# Side-chain swaps in a minibinder for ribosomal protein bL9

A glutamate met by binder arginines, right beside a nonpolar patch of strand, marked this site on large ribosomal subunit protein bL9.

Target sequence: MEVILLESIGKLGKLGDKVSVKGGFGRNYLVPQGKAVPATGDNVARFEERRAELEKAAADKLAAAQARAEQLNDLELSVVAKAGDEGKLFGSIGTRDIADAISGAGIAVEKSEVRLPAGVIRTIGEFDITVQLHPEVSAHLKLIVVAE

Starting minibinder, 92 residues: SKLSPTEKAKRIFALLARFENEIKDREFKKLMGKFIRRIFRKYGGRDITEEEFRRMKEEVERQLEKFREYLKKRGLEEDLKLLEELMEKVAQ

In silico complex, binder last:
Amino acid sequence: MEVILLESIGKLGKLGDKVSVKGGFGRNYLVPQGKAVPATGDNVARFEERRAELEKAAADKLAAAQARAEQLNDLELSVVAKAGDEGKLFGSIGTRDIADAISGAGIAVEKSEVRLPAGVIRTIGEFDITVQLHPEVSAHLKLIVVAE
Amino acid sequence: SKLSPTEKAKRIFALLARFENEIKDREFKKLMGKFIRRIFRKYGGRDITEEEFRRMKEEVERQLEKFREYLKKRGLEEDLKLLEELMEKVAQ
């Protein structure tokens, strides 16, 4: 089915793009979530009437993400963890632990926004953390894991 | 039994990290975080000698005294109280 995107959706496209998707994905996810509408003539017309409003909302989301990134960039946080010989953690530090540490510094971040492409942290050390705030905006901070 | 210089450094890093998490003033918290990272890059994540630990401790104590002056100038009394408690623990 063809749909018009009402927001930027990563690999699918940008606000206002007409894209082809599997019918189940469109009908059961994109449309019910308000992320797209079927590309019918009536919906195309309704989208154009709302274009300015949707573009403003997208710009506001981008600006909010940029403001959050300014708070997060160059942030340096420490967490205390139990470690054994050679700095190996007894447990691990995952996206939830990192989101909690950032939130404790006064900046609200969800665990879903934290990126750990190499998986959970299992050693003491210094780690570069990426927080994905918007498809076009990421922030970079330092996490220091110290032994208890 | 007695602690190695590496174990003593780990104790100091844990004290610093716990203090950072308790800081109320956001700007001061950022300064503390940058200091912790700088010291960790020099002495953390590896075995250190007794001489290196002595230098680390002196560097930490010197910087905490600078932070004490910083907090006094800005009237940040809650963080100042917490810092003075930290300074006592580091001196032990």

That glutamate, target E126, formed salt bridges with binder R37 and R41, while binder F40 covered target G125, I144 and V146. The binder's first two helices supplied the interface. Each mutant was made from, and compared with, the best design so far, called the parent. All structures and binding outcomes were computed, and none was measured.

## A14L

Binder A14, in helix 1, grazed target V80, V146, A147 and E148. Predicted binding moved downward after A14L. The mutant had no reliable placement on the target, suggesting that leucine was too bulky here.

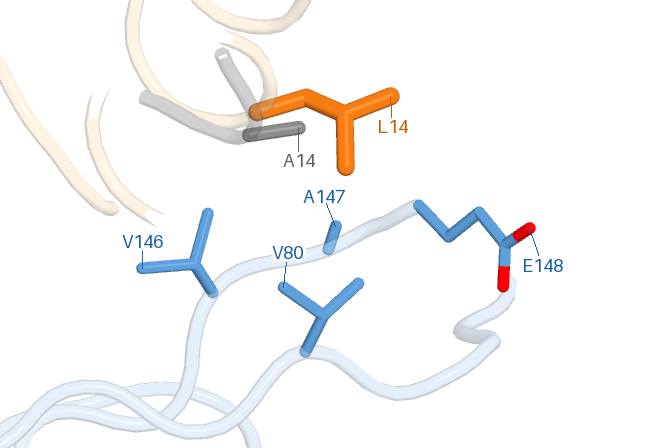
A14L, with the old side chain gray, the new one orange, and target V80, V146, A147 and E148 blue. Each close-up shows one of several predicted models, with close polar atoms joined by dashes; only those that persist from model to model count as bonds in the text.

## F13L

Binder F13, in helix 1, rested against target V146. F13L was computed to be favorable and became the parent. Leucine only brushed V146, so added contact did not explain the gain; a smaller nonpolar group may have let the helix settle more easily.

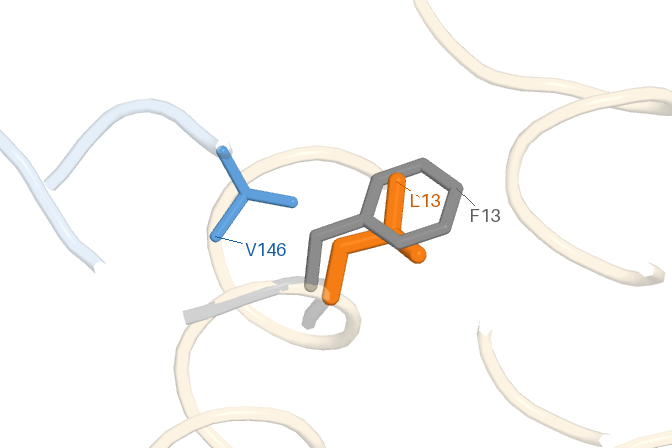
F13L beside target V146.

## A17Y

Binder A17, in helix 1, lightly touched target S78, V80 and V146. With A17Y, the modelled hold loosened sharply. No dependable complex emerged, probably because the ring could not fit between helix and strands.

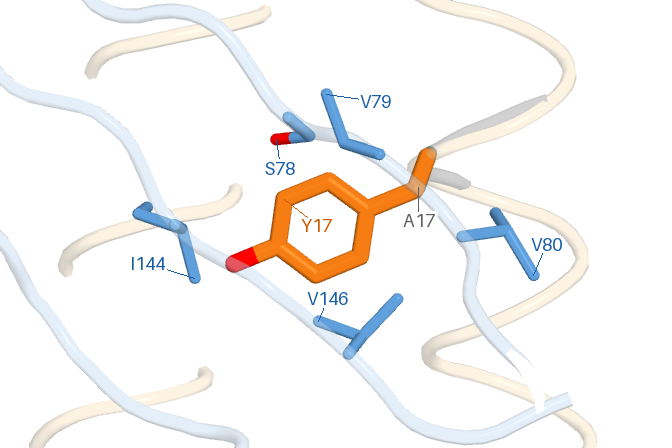
A17Y laid onto the parent's pose, with target S78, V80 and V146.

## R26W

Binder R26, in helix 2, lay against target Q71. In silico, R26W looked like an upgrade, and it was kept. Tryptophan hydrogen-bonded to the backbone of target Q71 and nestled among Q71, L75, A105 and I107. Its broad ring likely buried nonpolar surface that arginine had left open.

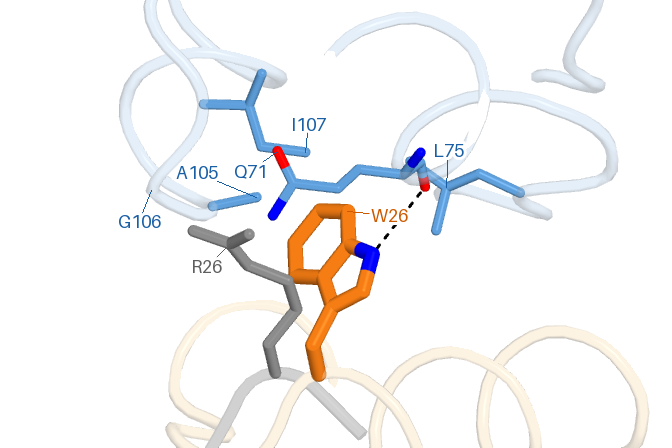
R26W among target Q71, L75, A105 and I107.

## K10G/K30F/F40A

Binder K10 skimmed target A147 and binder K30 skimmed target L75, while F40, in helix 2, covered target G125, E126, I144 and V146. The prediction classed this mutant as strongly affinity-reducing. The binder shifted position, with F30 meeting target E53, L54 and A57, and G10 and A40 making no lasting contact. Removing one ring and adding another elsewhere may have redirected it.

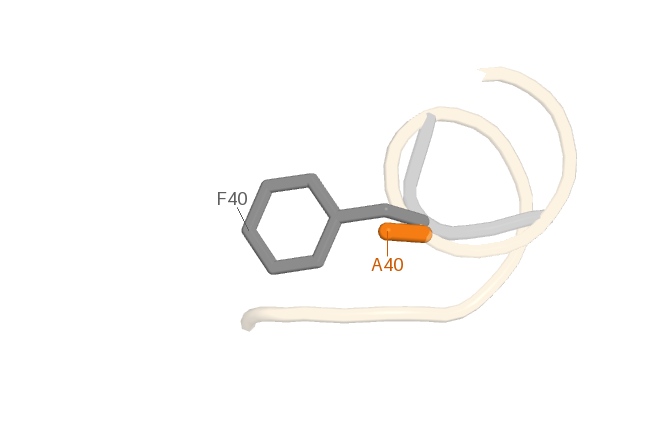
F40A, with the old binder laid onto the new pose and no target residue close enough to draw.

## A17G/I36T

Binder A17 sat at the edge of target S78, V80 and V146, and I36, in helix 2, just reached target S78. Relative to the parent, A17G/I36T made a far poorer predicted binder, with no settled binding mode. Glycine and threonine both favor helices less than the residues they replaced, so either could have contributed.

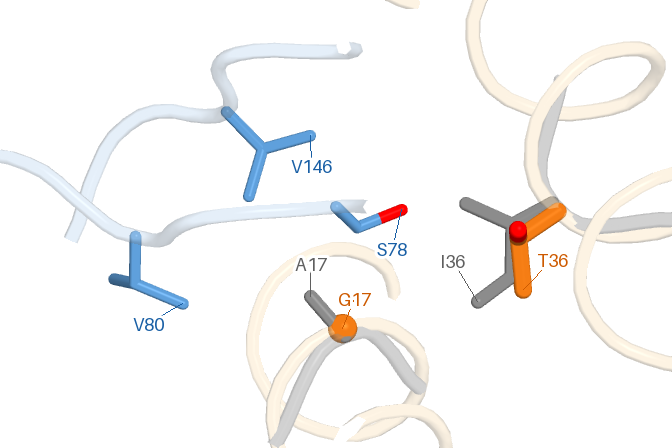
A17G/I36T laid onto the parent's pose, with target S78, V80 and V146.

## A17D/F40Y

Binder A17 and F40 both bordered target V146, with F40 also covering target G125, E126 and I144. Per the model, binding fell steeply after A17D/F40Y. No convincing arrangement was found. Burying a charge or a hydroxyl against nonpolar surface could have been costly, but their effects were not separated.

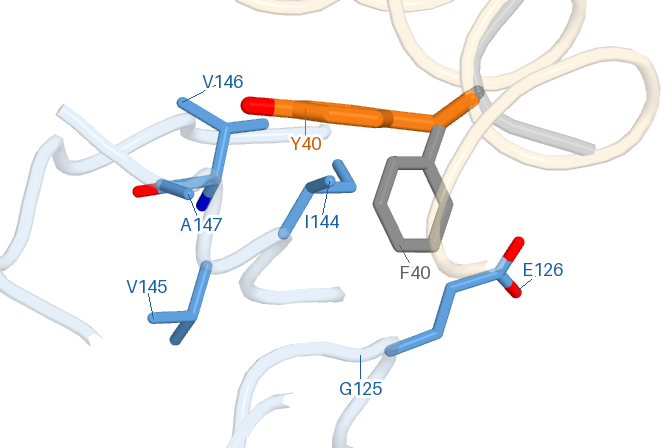
F40Y laid onto the parent's pose, with target G125, E126, I144 and V146.

## R11K/E20N/R62E

Binder E20, in helix 1, touched target L77 and hydrogen-bonded to the backbone and side chain of target S78; binder R11 and R62 had no regular partners. The combination was predicted to be unfavorable. N20 merely grazed target E76, and the other positions stayed out of contact. Asparagine was perhaps too short to preserve the hydrogen bonds.

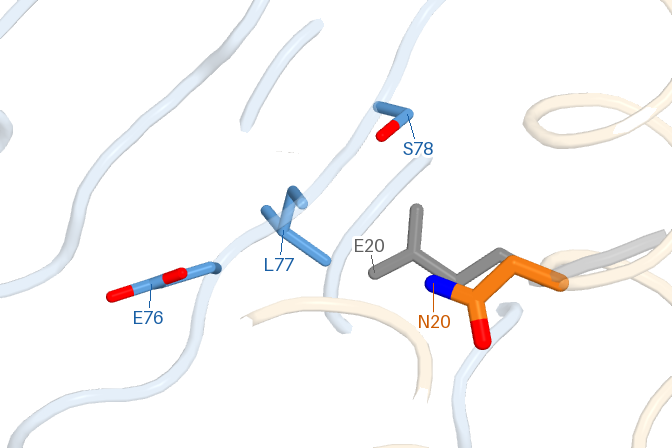
E20N beside target E76, L77 and S78.

## A14G/A17L

Binder A14 and A17 both made light contact with target V80 and V146. With A14G/A17L, the predicted grip weakened greatly, and the binder could not be placed reliably. Leucine may have crowded the strands, while glycine may have loosened helix 1.

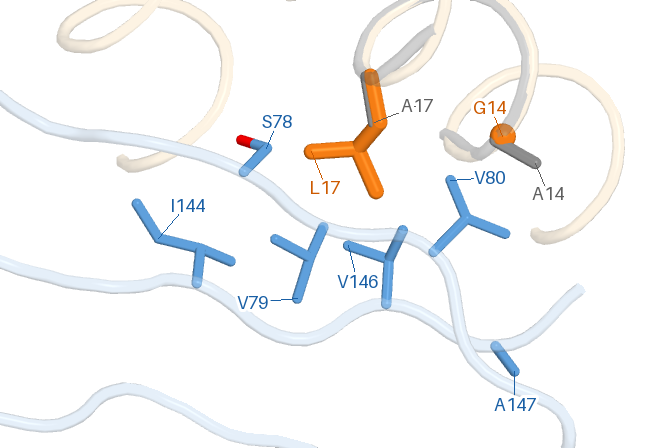
A14G/A17L laid onto the parent's pose, with target S78, V80, V146 and A147.

## R18F/W26R

Binder R18, in helix 1, leaned on target V80, and W26 lay among target Q71, L75, A105 and I107. By computation, R18F/W26R looked like a major downgrade, with no trustworthy complex. Earlier designs had docked with R26, which casts suspicion on R18F or the pairing.

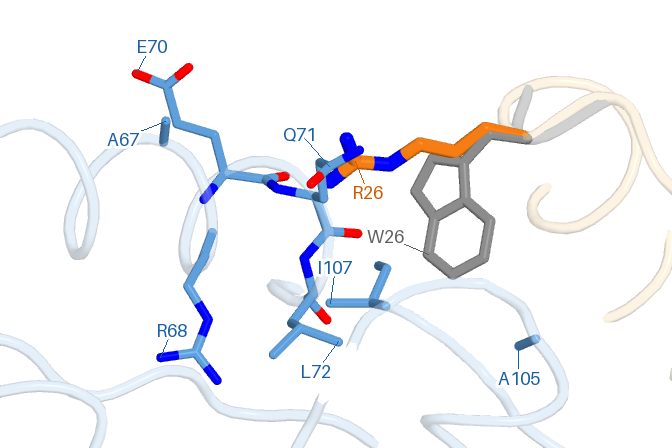
W26R laid onto the parent's pose, with target Q71, A105 and I107.

## A14P/K29R/R37K

Binder A14 skimmed target V80, V146 and A147, K29 met target A105, and R37, in helix 2, formed salt bridges with target E76 and E126. This mutant was classed as affinity-reducing in the model. Binder P14 pressed against target V80, V146 and E148, and R29 still met target A105. K37 kept the bridge to target E76 but lost E126, against which binder F40 and R41 also stopped packing. Lysine may have been unable to span both glutamates, and proline may have strained helix 1.

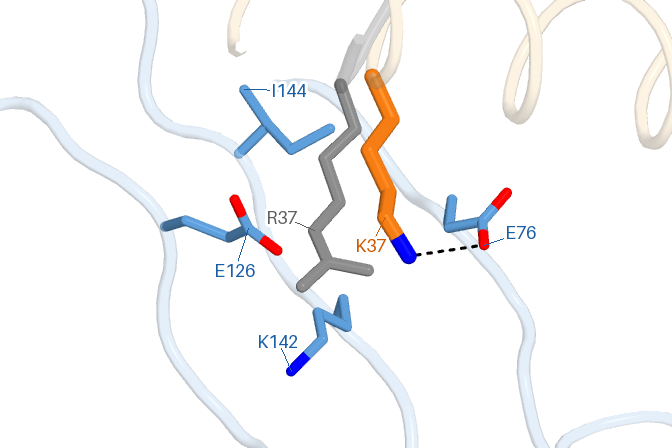
R37K with target E76, E126, K142 and I144.

## W26K

Binder W26 bonded to the backbone of target Q71 and covered target L75, A105 and I107. Relative to the parent, W26K was expected to bind far more poorly. Lysine only brushed target G106, and binder F40 and R41 lost their packing against target E126. Losing the ring's buried surface was the likely cost.

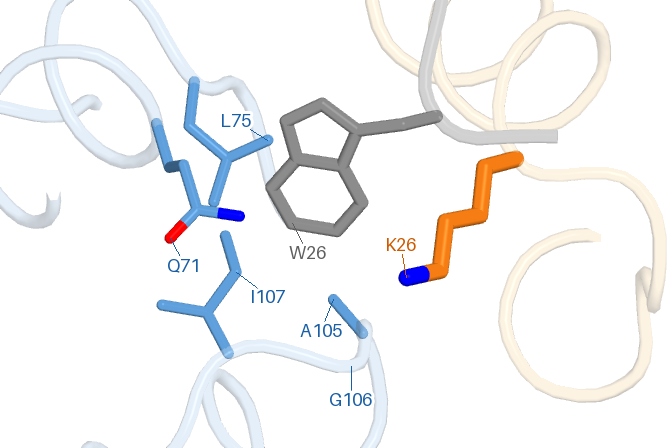
W26K among target Q71, L75, A105, G106 and I107.

## E20H/K24I/W26K

Binder E20 hydrogen-bonded to target S78, loop residue K24 had no lasting partner, and W26 occupied the patch beside target Q71. Predicted binding moved upward, making this mutant the parent.

H20 kept a hydrogen bond to target S78 and lay along E76, L77 and S78. Binder K26 grazed target Q71, and I24 remained free. Binder I36 gained target I144, while R37 lost its packing on target E76 and its bridge to E126. Since W26K alone had fared badly, E20H, K24I or both apparently compensated, plausibly through histidine's fit against the strand.

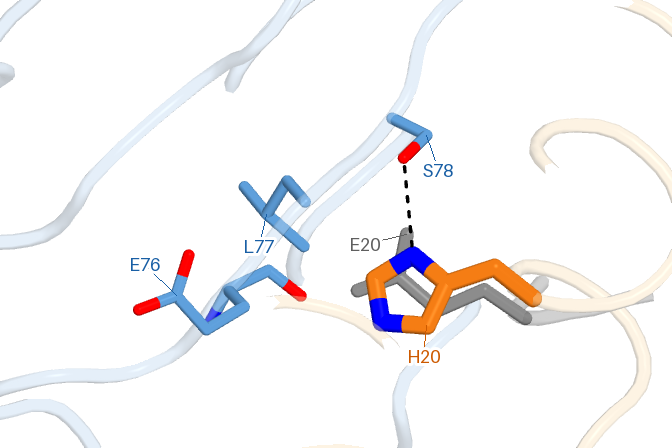
E20H beside target E76, L77 and S78.

## R18A/K26A

Binder R18 rested on target V80, and K26 just reached target Q71. R18A/K26A was computed to be highly unfavorable, leaving no clear docking position. Alanine presumably lacked the reach of these long side chains, though neither swap was tested alone.

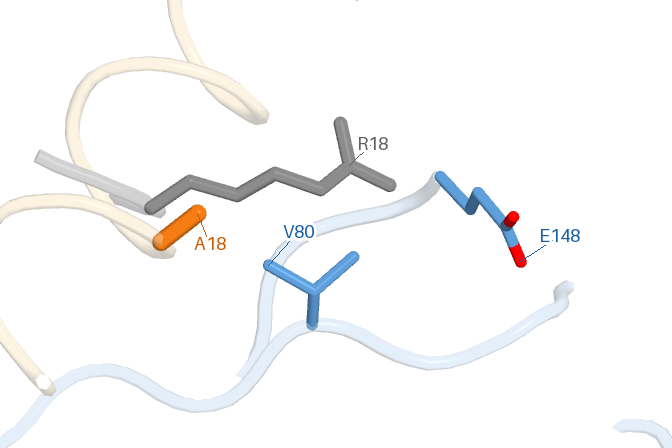
R18A near target V80 and E148.

## K30R/E61L

Binder K30, in helix 2, lightly touched target D74 and E76; E61, in helix 3, had no regular contact. With K30R/E61L, the modelled hold tightened, and both swaps were kept. Contacts at those positions were unchanged, while binder F40 traded target E126 for I124. Arginine suits acidic neighbors, but so does lysine, and the cause remained unclear.

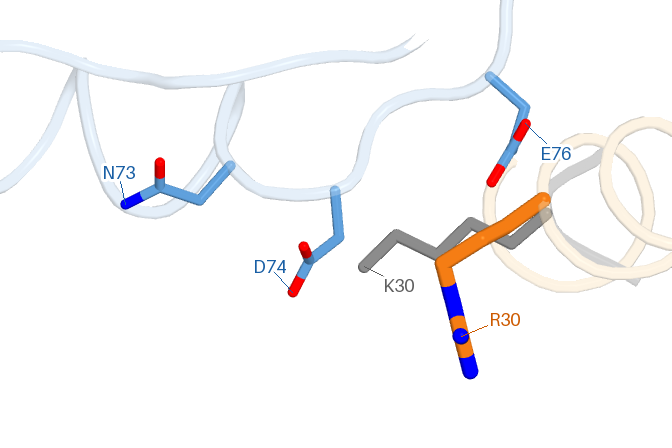
K30R near target N73, D74 and E76.

## E22K/E58K

Binder E22, in helix 1, and E58, in helix 3, made no persistent contact with the target. Checked in silico, these charge reversals looked like a wash, so the parent stayed. Neither lysine engaged the target. Binder R30 gained a hydrogen bond to the backbone of target D74 as K34 left target E76, changes that may have offset each other.

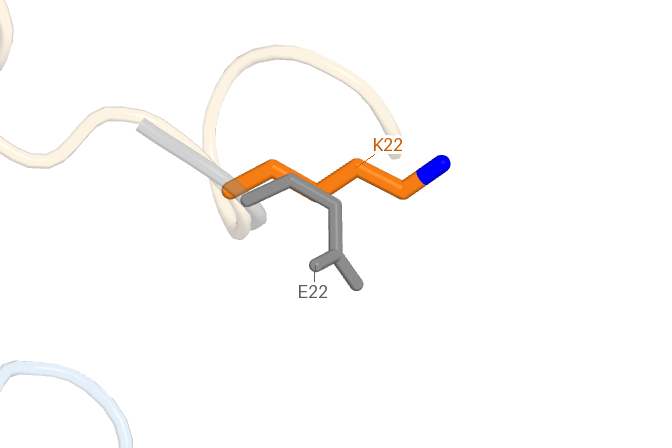
E22K, with no target residue close enough to draw.

## L13W

Binder L13 made glancing contact with target V146. The prediction classed L13W as strongly affinity-reducing, and no credible complex formed. Together with leucine's advantage over phenylalanine, this suggested limited room at position 13.

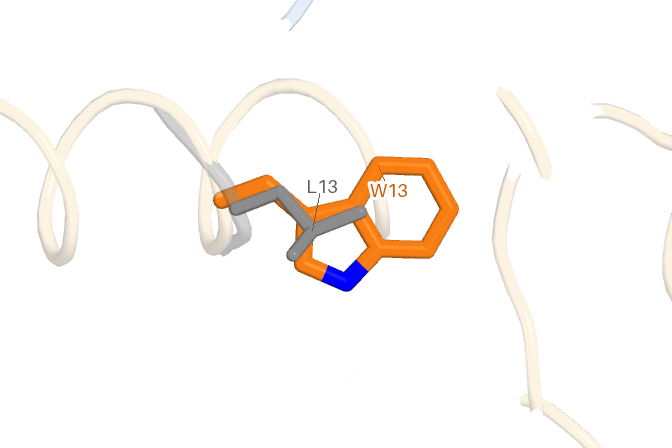
L13W, with no target residue within drawing distance.

## T49S/E58K/D79Y

Binder T49, in a loop, E58, in helix 3, and D79, in helix 4, all lacked lasting target contacts. Relative to the parent, this mutant was a better predicted binder, and it was kept. The new residues also stayed out of contact. However, binder I24 now met target A105, K26 hydrogen-bonded to the backbones of target E70 and Q71, and K34 left target E76. The effect was presumably indirect and could not be assigned to one swap.

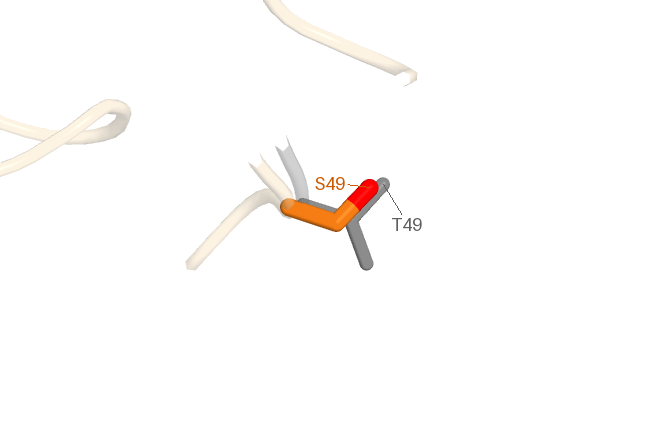
T49S, with no target residue near enough to show.

## The resulting design

That last mutant was the best overall, with a confidently modelled interface and far better predicted binding than the start. It carried F13L/E20H/K24I/R26K/K30R/T49S/E58K/E61L/D79Y.

Final sequence: SKLSPTEKAKRILALLARFHNEIIDKEFKRLMGKFIRRIFRKYGGRDISEEEFRRMKKEVLRQLEKFREYLKKRGLEEYLKLLEELMEKVAQ

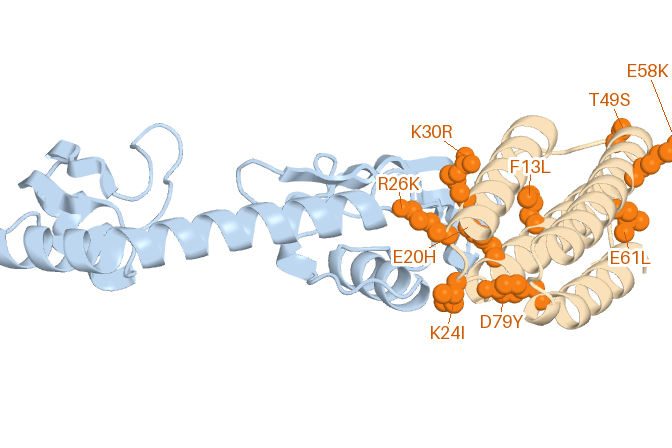
The final complex, with the target pale blue, the binder pale orange and side chains that differ from the start as orange spheres.

## What this target wants from a binder

The predictions favored nonpolar cover for the target's strands, bordered by positive charge. Binder F40 and I36 covered target I144, with F40 extending to I124 and G125. Binder R37 bridged target E76 and E126, and R41 also paired with E126. Every mutant that altered binder F40, R37 or R18, the partner of target V80, ranked lower, although each carried other swaps too.

On helix 1, the predictions favored leucine at 13, alanine at 14 and 17, and a side chain at 20 able to hydrogen-bond to target S78, such as histidine. Near target Q71 and A105, they favored tryptophan at binder position 26, or lysine when accompanied by H20 and I24. Binder K29 and R30 completed this edge against target L75, A105 and E76.

The clearest things to avoid were bulky side chains at binder positions 13, 14 and 17, and removing the ring at 26 without compensating swaps.